# A nanobody against a Peregrinibacteria acylphosphatase

This site on the acylphosphatase from Candidatus Peregrinibacteria poses a mixed chemical problem. A polar loop and a positively charged arginine, both costly to strip of water, lie beside small helical residues and a hydrophobic patch. A binder has to satisfy the polar groups while covering the rest. Everything said here about structures and binding comes from computational prediction, not measurement.

Target sequence: MPARSIHITGKVQNVCFRAAAQEKAKECGLCGWVRNTKQGGVEIYAEGDENALDALEQWCHSGPSAAKVERVTTKEAEQEGLSDFTIAY

Starting nanobody: QVQLVETGGGLVQAGGSLRLSCAASGNTSNFDDMGWFRQAPGKQRELVAAIASGGNAYYADSVKGRFTISRDNTKGSVYLQMNSLKPEDTAVYYCAADSLEGGGDYEDYWGRGTQVTVSS

Structure prediction before any mutation:
């Protein structure tokens, strides 16, 4: 099962990015997690169908309306076998 | 240390309204996003609404148009106005906050929850 690590930079913290990402990931049928990073970005790990991963990654370039995304960087990841998509608060 | 306490839960008939409040104690000056989550028996905890310090809000589809989140940054408080309540809204509602502490680390804070029961 494919998996990706997605790093997002820009004005992406304190804009409800994690909440929106969770909803988008669940809509796409993906499992994984999303968190804020110390460097001011957002990190997503997602696993599931390749087309669903593409849709999530494409959405990350825009994010929620309050976000100003500057860069999205993606790499292949080792699957973790998760059953849900979670966020940190 | 930060503590969050939810109030305002209770029993209400379908179609009714409730207003949840979340009071914070401790240092609230570094709060980032705040939010409300809920968990019904036998189900996973789910997002209800989140709000950034600047006032931008995000709502789960199941509550859009019925619930309104707001916050008071001076108190570190967050509120949830729940209108047009349905039996499906029955759950324990939890307040949560994100915070950037002085070392650049984020910490998650959760309240103990308040029960909301909507009867038909």
């Amino acid at each position: 099962m494919p998996a990706r690590s997605i790093h997002i930079t820009g004005k992406v913290q304190n804009v409800c990015f994690r909440a929106a990402a969770q909803e988008k990931a669940k809509e796409c049928g993906l499992c994984g997690w999303v968190r804020n990073t110390k460097q001011g970005g957002v990190e997503i790990y997602a696993e599931g169908d390749e087309n669903a991963l593409d849709a999530l990654e494409q959405w990350c370039h825009s994010g929620p309306s309050a976000a100003k995304v500057e860069r999205v960087t993606t790499k292949e990841a080792e699957q973790e076998g998760l059953s849900d998509f979670t966020i940190a608060y | 240390q930060v503590q969050l306490v939810e109030t305002g839960g209770g029993l209400v008939q379908a179609g009714g309204s409730l207003r949840l409040s979340c009071a914070a104690s401790g240092n609230t000056s570094n709060f980032d996003d705040m939010g409300w989550f809920r968990q019904a028996p036998g189900k996973q905890r789910e997002l209800v609404a989140a709000i950034a310090s600047g006032g931008n809000a995000y709502y789960a589809d199941s509550v859009k148009g019925r619930f309104t989140i707001s916050r008071d940054n001076t108190k570190g408080s967050v509120y949830l106005q729940m209108n047009s309540l349905k039996p499906e809204d029955t759950a324990v509602y939890y307040c949560a906050a994100d915070s950037l502490e002085g070392g650049g680390d984020y910490e998650d804070y959760w309240g103990r929850g308040t029960q909301v029961t909507v009867s038909s």

Numbering runs sequentially along each chain and follows no antibody scheme. In the starting model, the nanobody's Asp33 in CDR1 and Asp98 in CDR3 both form salt bridges with the target's Arg18. CDR2 meets the target's Asn14 and the neighbouring helix, while framework residues Phe37 and Trp110 lie against the target's Tyr89. Every substitution is in the nanobody, and each variant is built on and compared with the incumbent, the best design so far.

## The aspartates facing Arg18

If Asp33 to Thr and Asp98 to Tyr are introduced together, predicted binding weakens greatly. Besides their salt bridges, Asp33 hydrogen-bonds to the backbone of the target's Cys16, and Asp98 to the target's Asn36. Neither replacement is charged, so Arg18 may be left without a partner, but the variant has no reliable pose in which to check.

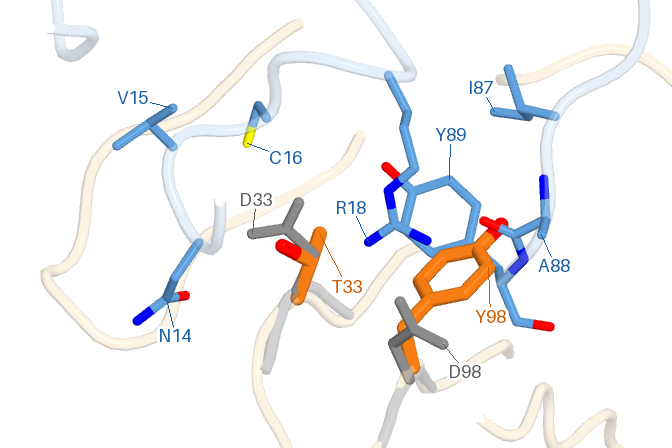
Asp33 to Thr and Asp98 to Tyr on the earlier pose near Cys16, Arg18 and Tyr89, with old side chains gray, new ones orange and target residues blue. In every panel, a dashed line is a polar contact in that particular model; the text counts only contacts that most of the models share.

Next come Ala52 to Met, Asp98 to Ser and Gly103 to Asp, and predicted affinity falls sharply. No convincing complex emerges. Ala52 in CDR2 sits against the target's Asn14, where methionine may be too long. Serine also gives up a salt bridge, and position 103, which had no steady contact, gains a charge, so the blame cannot be assigned.

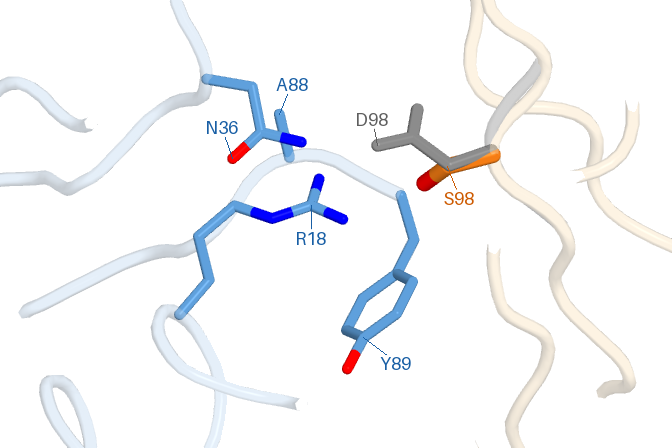
Asp98 to Ser on the earlier pose, near the target's Arg18, Asn36 and Tyr89.

Predicted binding after Asp33 to Val and Ala50 to Ile is much weaker. Valine can reproduce neither the salt bridge nor the hydrogen bond of Asp33. Ala50 in CDR2 only grazes the target's Cys16, Ala19 and Tyr89, but that need not mean there is room for isoleucine. The placement of the nanobody becomes uncertain.

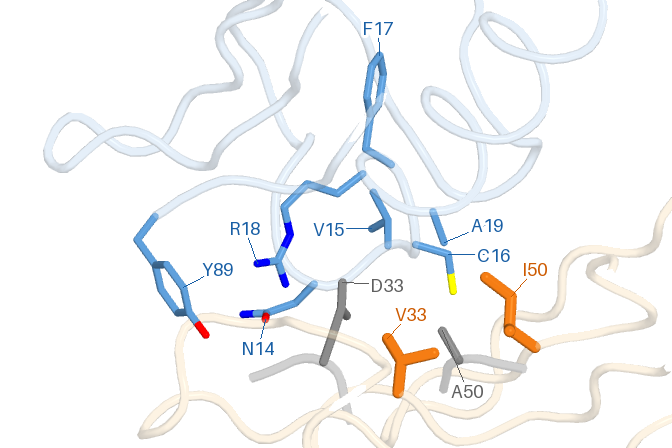
Asp33 to Val and Ala50 to Ile beside the target's Cys16, Arg18 and Ala19.

With Ser53 to His, Asp98 to Glu and Tyr106 to Gln, modelled binding suffers badly. Ser53 hydrogen-bonds to the target's Asn14, while Tyr106 in CDR3 bonds to the target's Gln13 and rests on Gln13 and Asn36. The variant does not dock reliably. Keeping a negative charge at 98 is apparently not enough when these polar contacts change too.

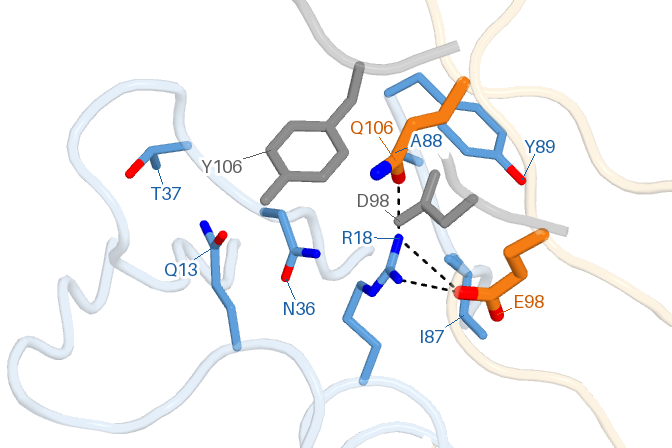
Asp98 to Glu and Tyr106 to Gln near the target's Gln13, Arg18 and Asn36.

Asp33 to Pro with Tyr109 to Glu: predicted binding deteriorates severely against the incumbent. Tyr109 has no steady contact with the target, so suspicion falls first on proline, which removes the carboxylate and constrains the CDR1 backbone. Without a dependable pose, that remains an inference.

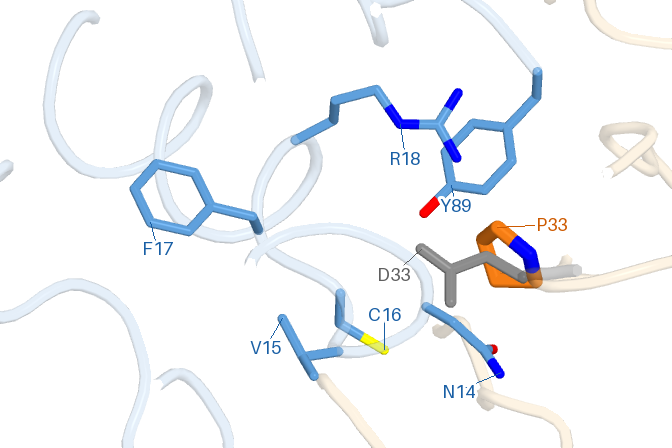
Asp33 to Pro on the earlier pose, beside the target's Asn14, Cys16 and Arg18.

## CDR2 and CDR3 along the site

If the nanobody takes Ala52 to Ile, Asp108 to Tyr and Tyr109 to His, predicted binding drops steeply. Asp108 in CDR3 lies against the target's Ala88 and Tyr89 and hydrogen-bonds to the Tyr89 backbone. A ring there could disrupt that fit, and isoleucine again puts bulk beside the target's Asn14. No trustworthy complex is available to separate these possibilities.

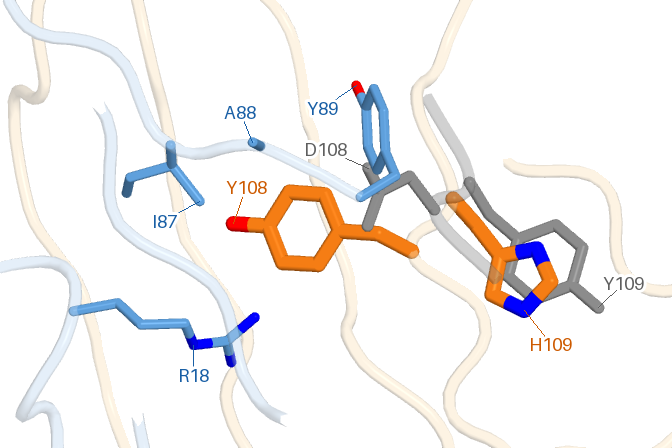
Asp108 to Tyr and Tyr109 to His near the target's Ala88 and Tyr89.

For Ser53 to Asn with Asp98 to Tyr, computed affinity is far lower. The pose is again unresolved. Asparagine remains polar but may not match serine's hydrogen-bond geometry at the target's Asn14. Both variants with tyrosine at 98 fare poorly, suggesting crowding near the target's Arg18 and Tyr89, though neither tests it alone.

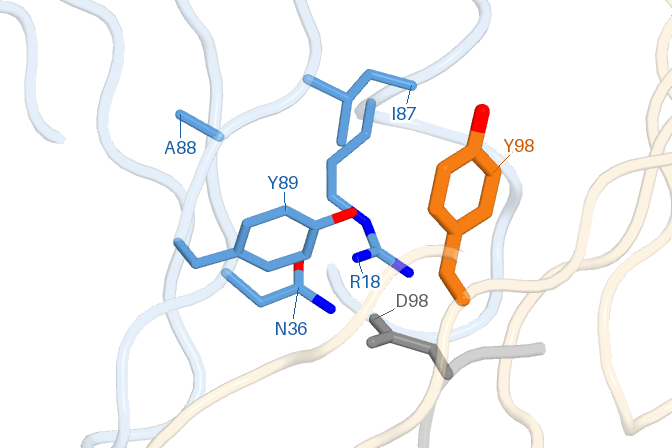
Asp98 to Tyr among the target's Arg18, Asn36 and Tyr89.

Binding after Ala52 to Ser, Ser53 to Arg and Gly102 to Glu is predicted to be weaker. Ser52 adds a hydrogen bond to the backbone of the target's Asn14, but Arg53 loses the old serine's bonds and merely brushes that residue. Asp33 also stops packing against it, and Glu102 finds no steady partner. New contacts with the target's Cys16, Lys26 and Tyr89 apparently do not compensate.

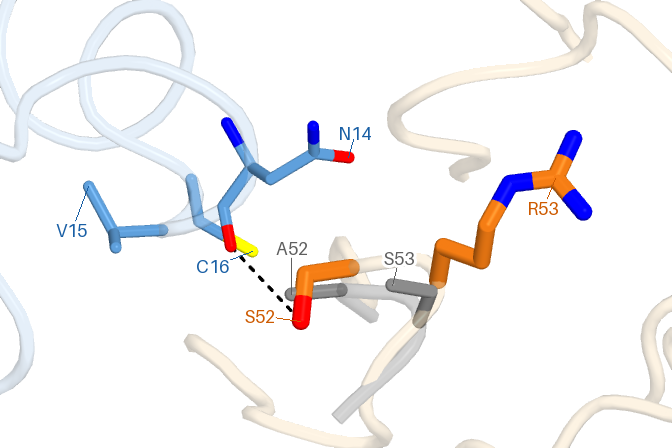
Ala52 to Ser and Ser53 to Arg beside the target's Asn14, Val15 and Cys16.

As for Ile51 to Thr with Tyr106 to His, predicted binding suffers heavily. Ile51 hardly reaches the target's Cys16 and may chiefly support the nanobody's own fold. Histidine is shorter than tyrosine and may miss the hydrogen bond to the target's Gln13. Either could account for the lack of a well-defined complex.

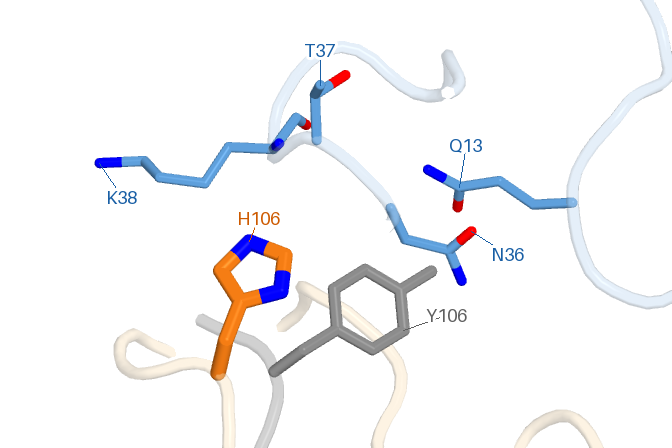
Tyr106 to His on the earlier pose, near the target's Gln13 and Asn36.

Asp98 to Ser with Asp105 to Gly: predicted binding holds about steady, and the incumbent stays. Ser98 hydrogen-bonds to the target's Arg18, replacing the salt bridge and giving up the contacts with Asn36 and Tyr89. Gly105 loses only a glancing touch on the target's Lys38. The charge at 98 therefore seems dispensable, at least with Asp33 present.

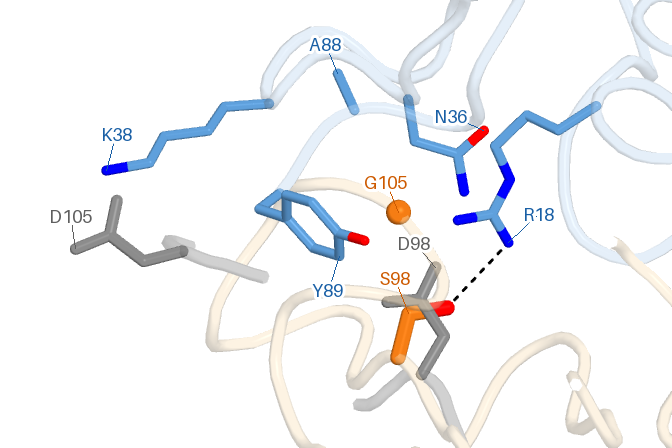
Asp98 to Ser and Asp105 to Gly near the target's Arg18, Asn36 and Lys38.

## CDR1 and the Asn14 loop

If Thr28 to Ile in CDR1 and Gly102 to Glu in CDR3 are introduced, predicted binding improves. Neither position touches the target steadily before or after, and Asp98 actually loses its hydrogen bond to the target's Asn36. The contacts do not explain the gain. Both substitutions are carried into the new incumbent.

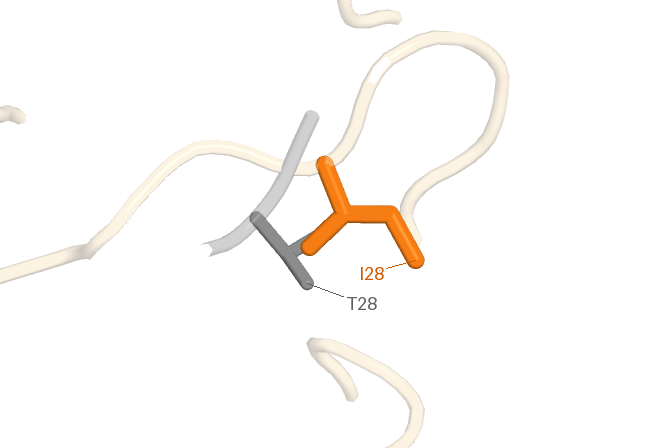
Thr28 to Ile, with no target residue close enough to be drawn.

Asp33 to Gly and Leu100 to Ile come next, and modelled affinity is greatly reduced. Glycine strips away the side chain that engages the target's Cys16 and Arg18, while Leu100 in CDR3 has no steady contact to lose. The nanobody finds no settled position, so this background seems to offer no substitute for the Asp33 interactions.

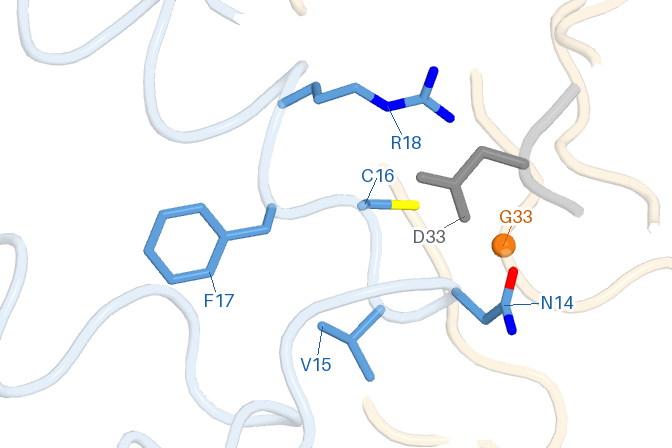
Asp33 to Gly beside the target's Asn14, Cys16 and Arg18.

Predicted binding after Asp33 to Gly, Ser53 to Arg and Asp98 to Ser is stronger, and all three are kept. The pose shifts, and both original salt bridges to the target's Arg18 are gone. The Gly33 backbone and Asp32 now hydrogen-bond to the target's Asn14, while Ser98 packs against Asn14 and bonds to the Val15 backbone. Arg53 makes no steady contact.

In the framework, Phe37 gains the target's Val15 and Leu47 gains its Ile87, while Gln44 leaves the target's Ser83 and Asp84. Small residues at 33 and 98 plausibly let the target's loop settle against the nanobody. Each substitution has already appeared in a variant that brought no gain, so the credit belongs to the combination.

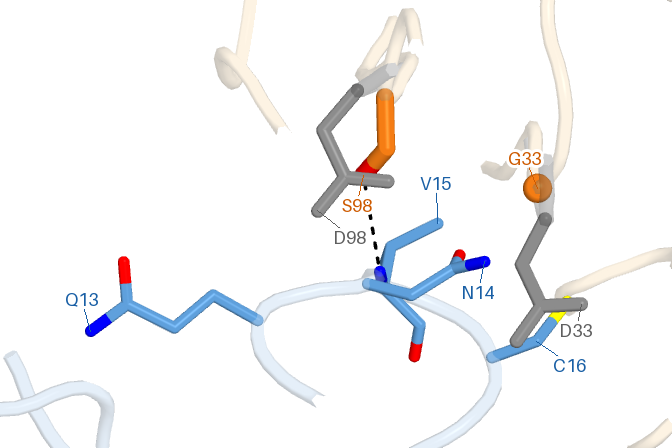
Asp33 to Gly and Asp98 to Ser, with the old binder laid onto the new pose beside the target's Asn14, Val15 and Cys16.

On Ser98 to Asp with Tyr106 to Ile, the prediction is that binding suffers greatly. Ser98 now faces the target's Val15 backbone, where a carboxylate may fit poorly. Tyr106 spreads across the target's Lys11, Gln13 and Asn14 and hydrogen-bonds to Asn14, a role isoleucine is unlikely to fill. The variant yields no credible pose.

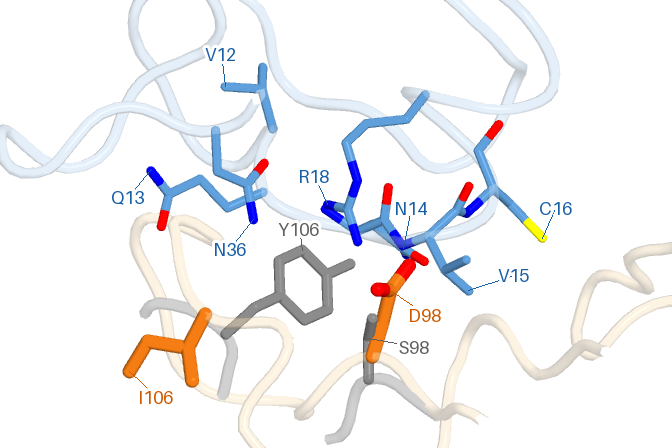
Tyr106 to Ile and Ser98 to Asp on the earlier pose, near the target's Gln13, Asn14 and Val15.

Asp32 to Glu with Ile51 to Leu: computed binding falls far below the incumbent's. Glu32 loses the aspartate's packing and hydrogen bond with the target's Asn14, and the Gly33 backbone bond disappears too. Leu51 skims the target's Cys16 just as isoleucine did. The likelier cause is glutamate's extra methylene, which preserves the charge but changes its reach.

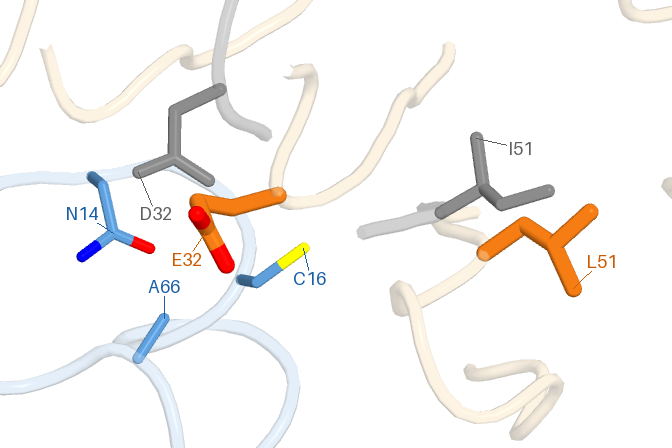
Asp32 to Glu and Ile51 to Leu near the target's Asn14 and Cys16.

If Asn30 to Ser, Gly33 to Glu and Ala52 to Gly are combined, predicted binding weakens drastically. Asn30 has no steady contact, and Ala52 now only just reaches the target's Cys16. Glutamate puts a long, charged side chain where the Gly33 backbone meets the target's Asn14. Crowding is plausible, but the model is too uncertain to confirm it.

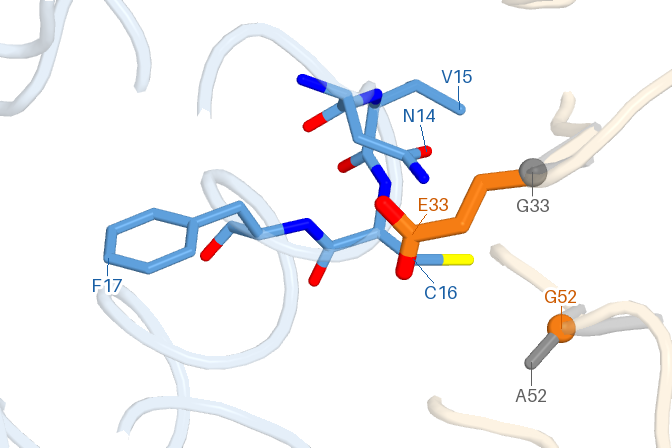
Gly33 to Glu and Ala52 to Gly on the earlier pose, beside the target's Asn14 and Cys16.

With Asn30 to Ser and Phe31 to Ile, predicted affinity rises, and this variant becomes the incumbent. Neither the old nor the new residues contact the target steadily. They might influence how CDR1 presents Asp32 and Gly33, but the contacts themselves give no explanation.

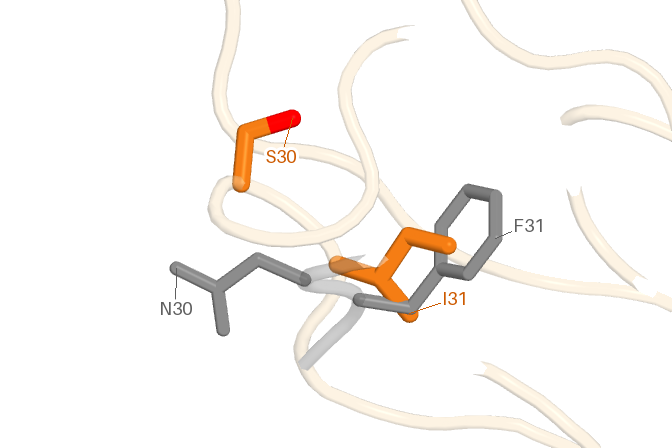
Asn30 to Ser and Phe31 to Ile, with the old binder laid onto the new pose and no target residue close enough to be drawn.

## The contacts with the helix

Binding after Met34 to Ser, Tyr58 to Phe and Asp108 to Ser is predicted to be much weaker. By now Asp108 supplies the salt bridge to the target's Arg18, which serine cannot make. Phenylalanine retains the ring that covers the target's Cys16, Ala19 and Ala20, while Met34 scarcely touches the target's Val15 and may support the nanobody's core. With no reliable pose, lost charge and lost core packing both remain candidates.

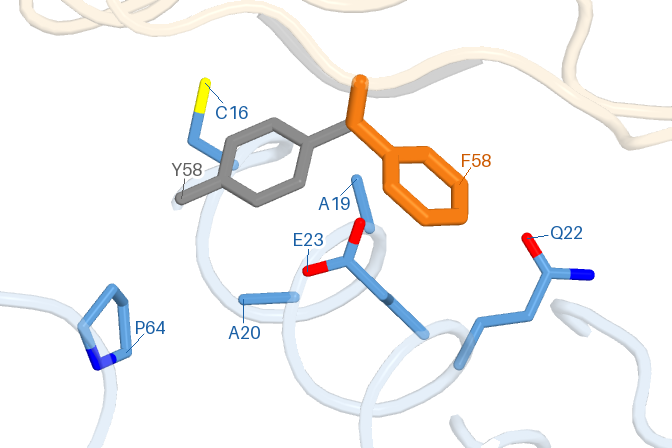
Tyr58 to Phe on the earlier pose, against the target's Cys16, Ala19 and Ala20.

## What the target asks of a binder

The best design overall carries Thr28 to Ile, Asn30 to Ser, Phe31 to Ile, Asp33 to Gly, Ser53 to Arg, Asp98 to Ser and Gly102 to Glu. Its predicted binding is far better than the starting nanobody's, and its interface is confidently modelled.

Final sequence: QVQLVETGGGLVQAGGSLRLSCAASGNISSIDGMGWFRQAPGKQRELVAAIARGGNAYYADSVKGRFTISRDNTKGSVYLQMNSLKPEDTAVYYCAASSLEEGGDYEDYWGRGTQVTVSS

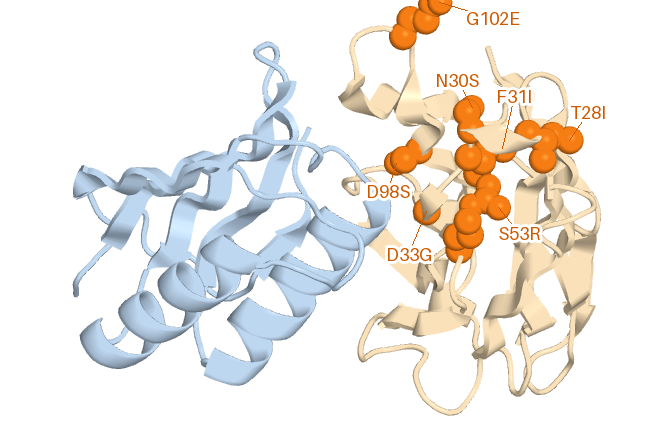
The final complex, with the target pale blue, the binder pale orange and side chains that differ from the start as orange spheres.

The predictions favor a close polar fit around the target's Asn14 and Val15: a short acid at nanobody position 32, with glycine at 33 and serine at 98, a pairing that pays off here alongside Arg53. Tyr106 provides a broad ring over the target's Lys11, Gln13 and Asn14, and Asp108 supplies the countercharge for its Arg18.

Hydrophobic packing completes the modelled interface. The nanobody's Tyr58 covers the target's Cys16, Ala19 and Ala20, while Phe37, Leu47 and Trp110 share its Val15, Ala19, Ile87 and Tyr89, with Arg45 also resting on Tyr89. Those framework residues are never varied, so their role is inferred from contacts alone.

In this pose, the predictions argue against lengthening residue 32, putting acids back at 33 or 98, and replacing Tyr106 or Asp108, although each warning comes from a variant with several substitutions. They favor keeping the side chains around the target's Asn14 loop compact, so that backbone hydrogen bonds can form.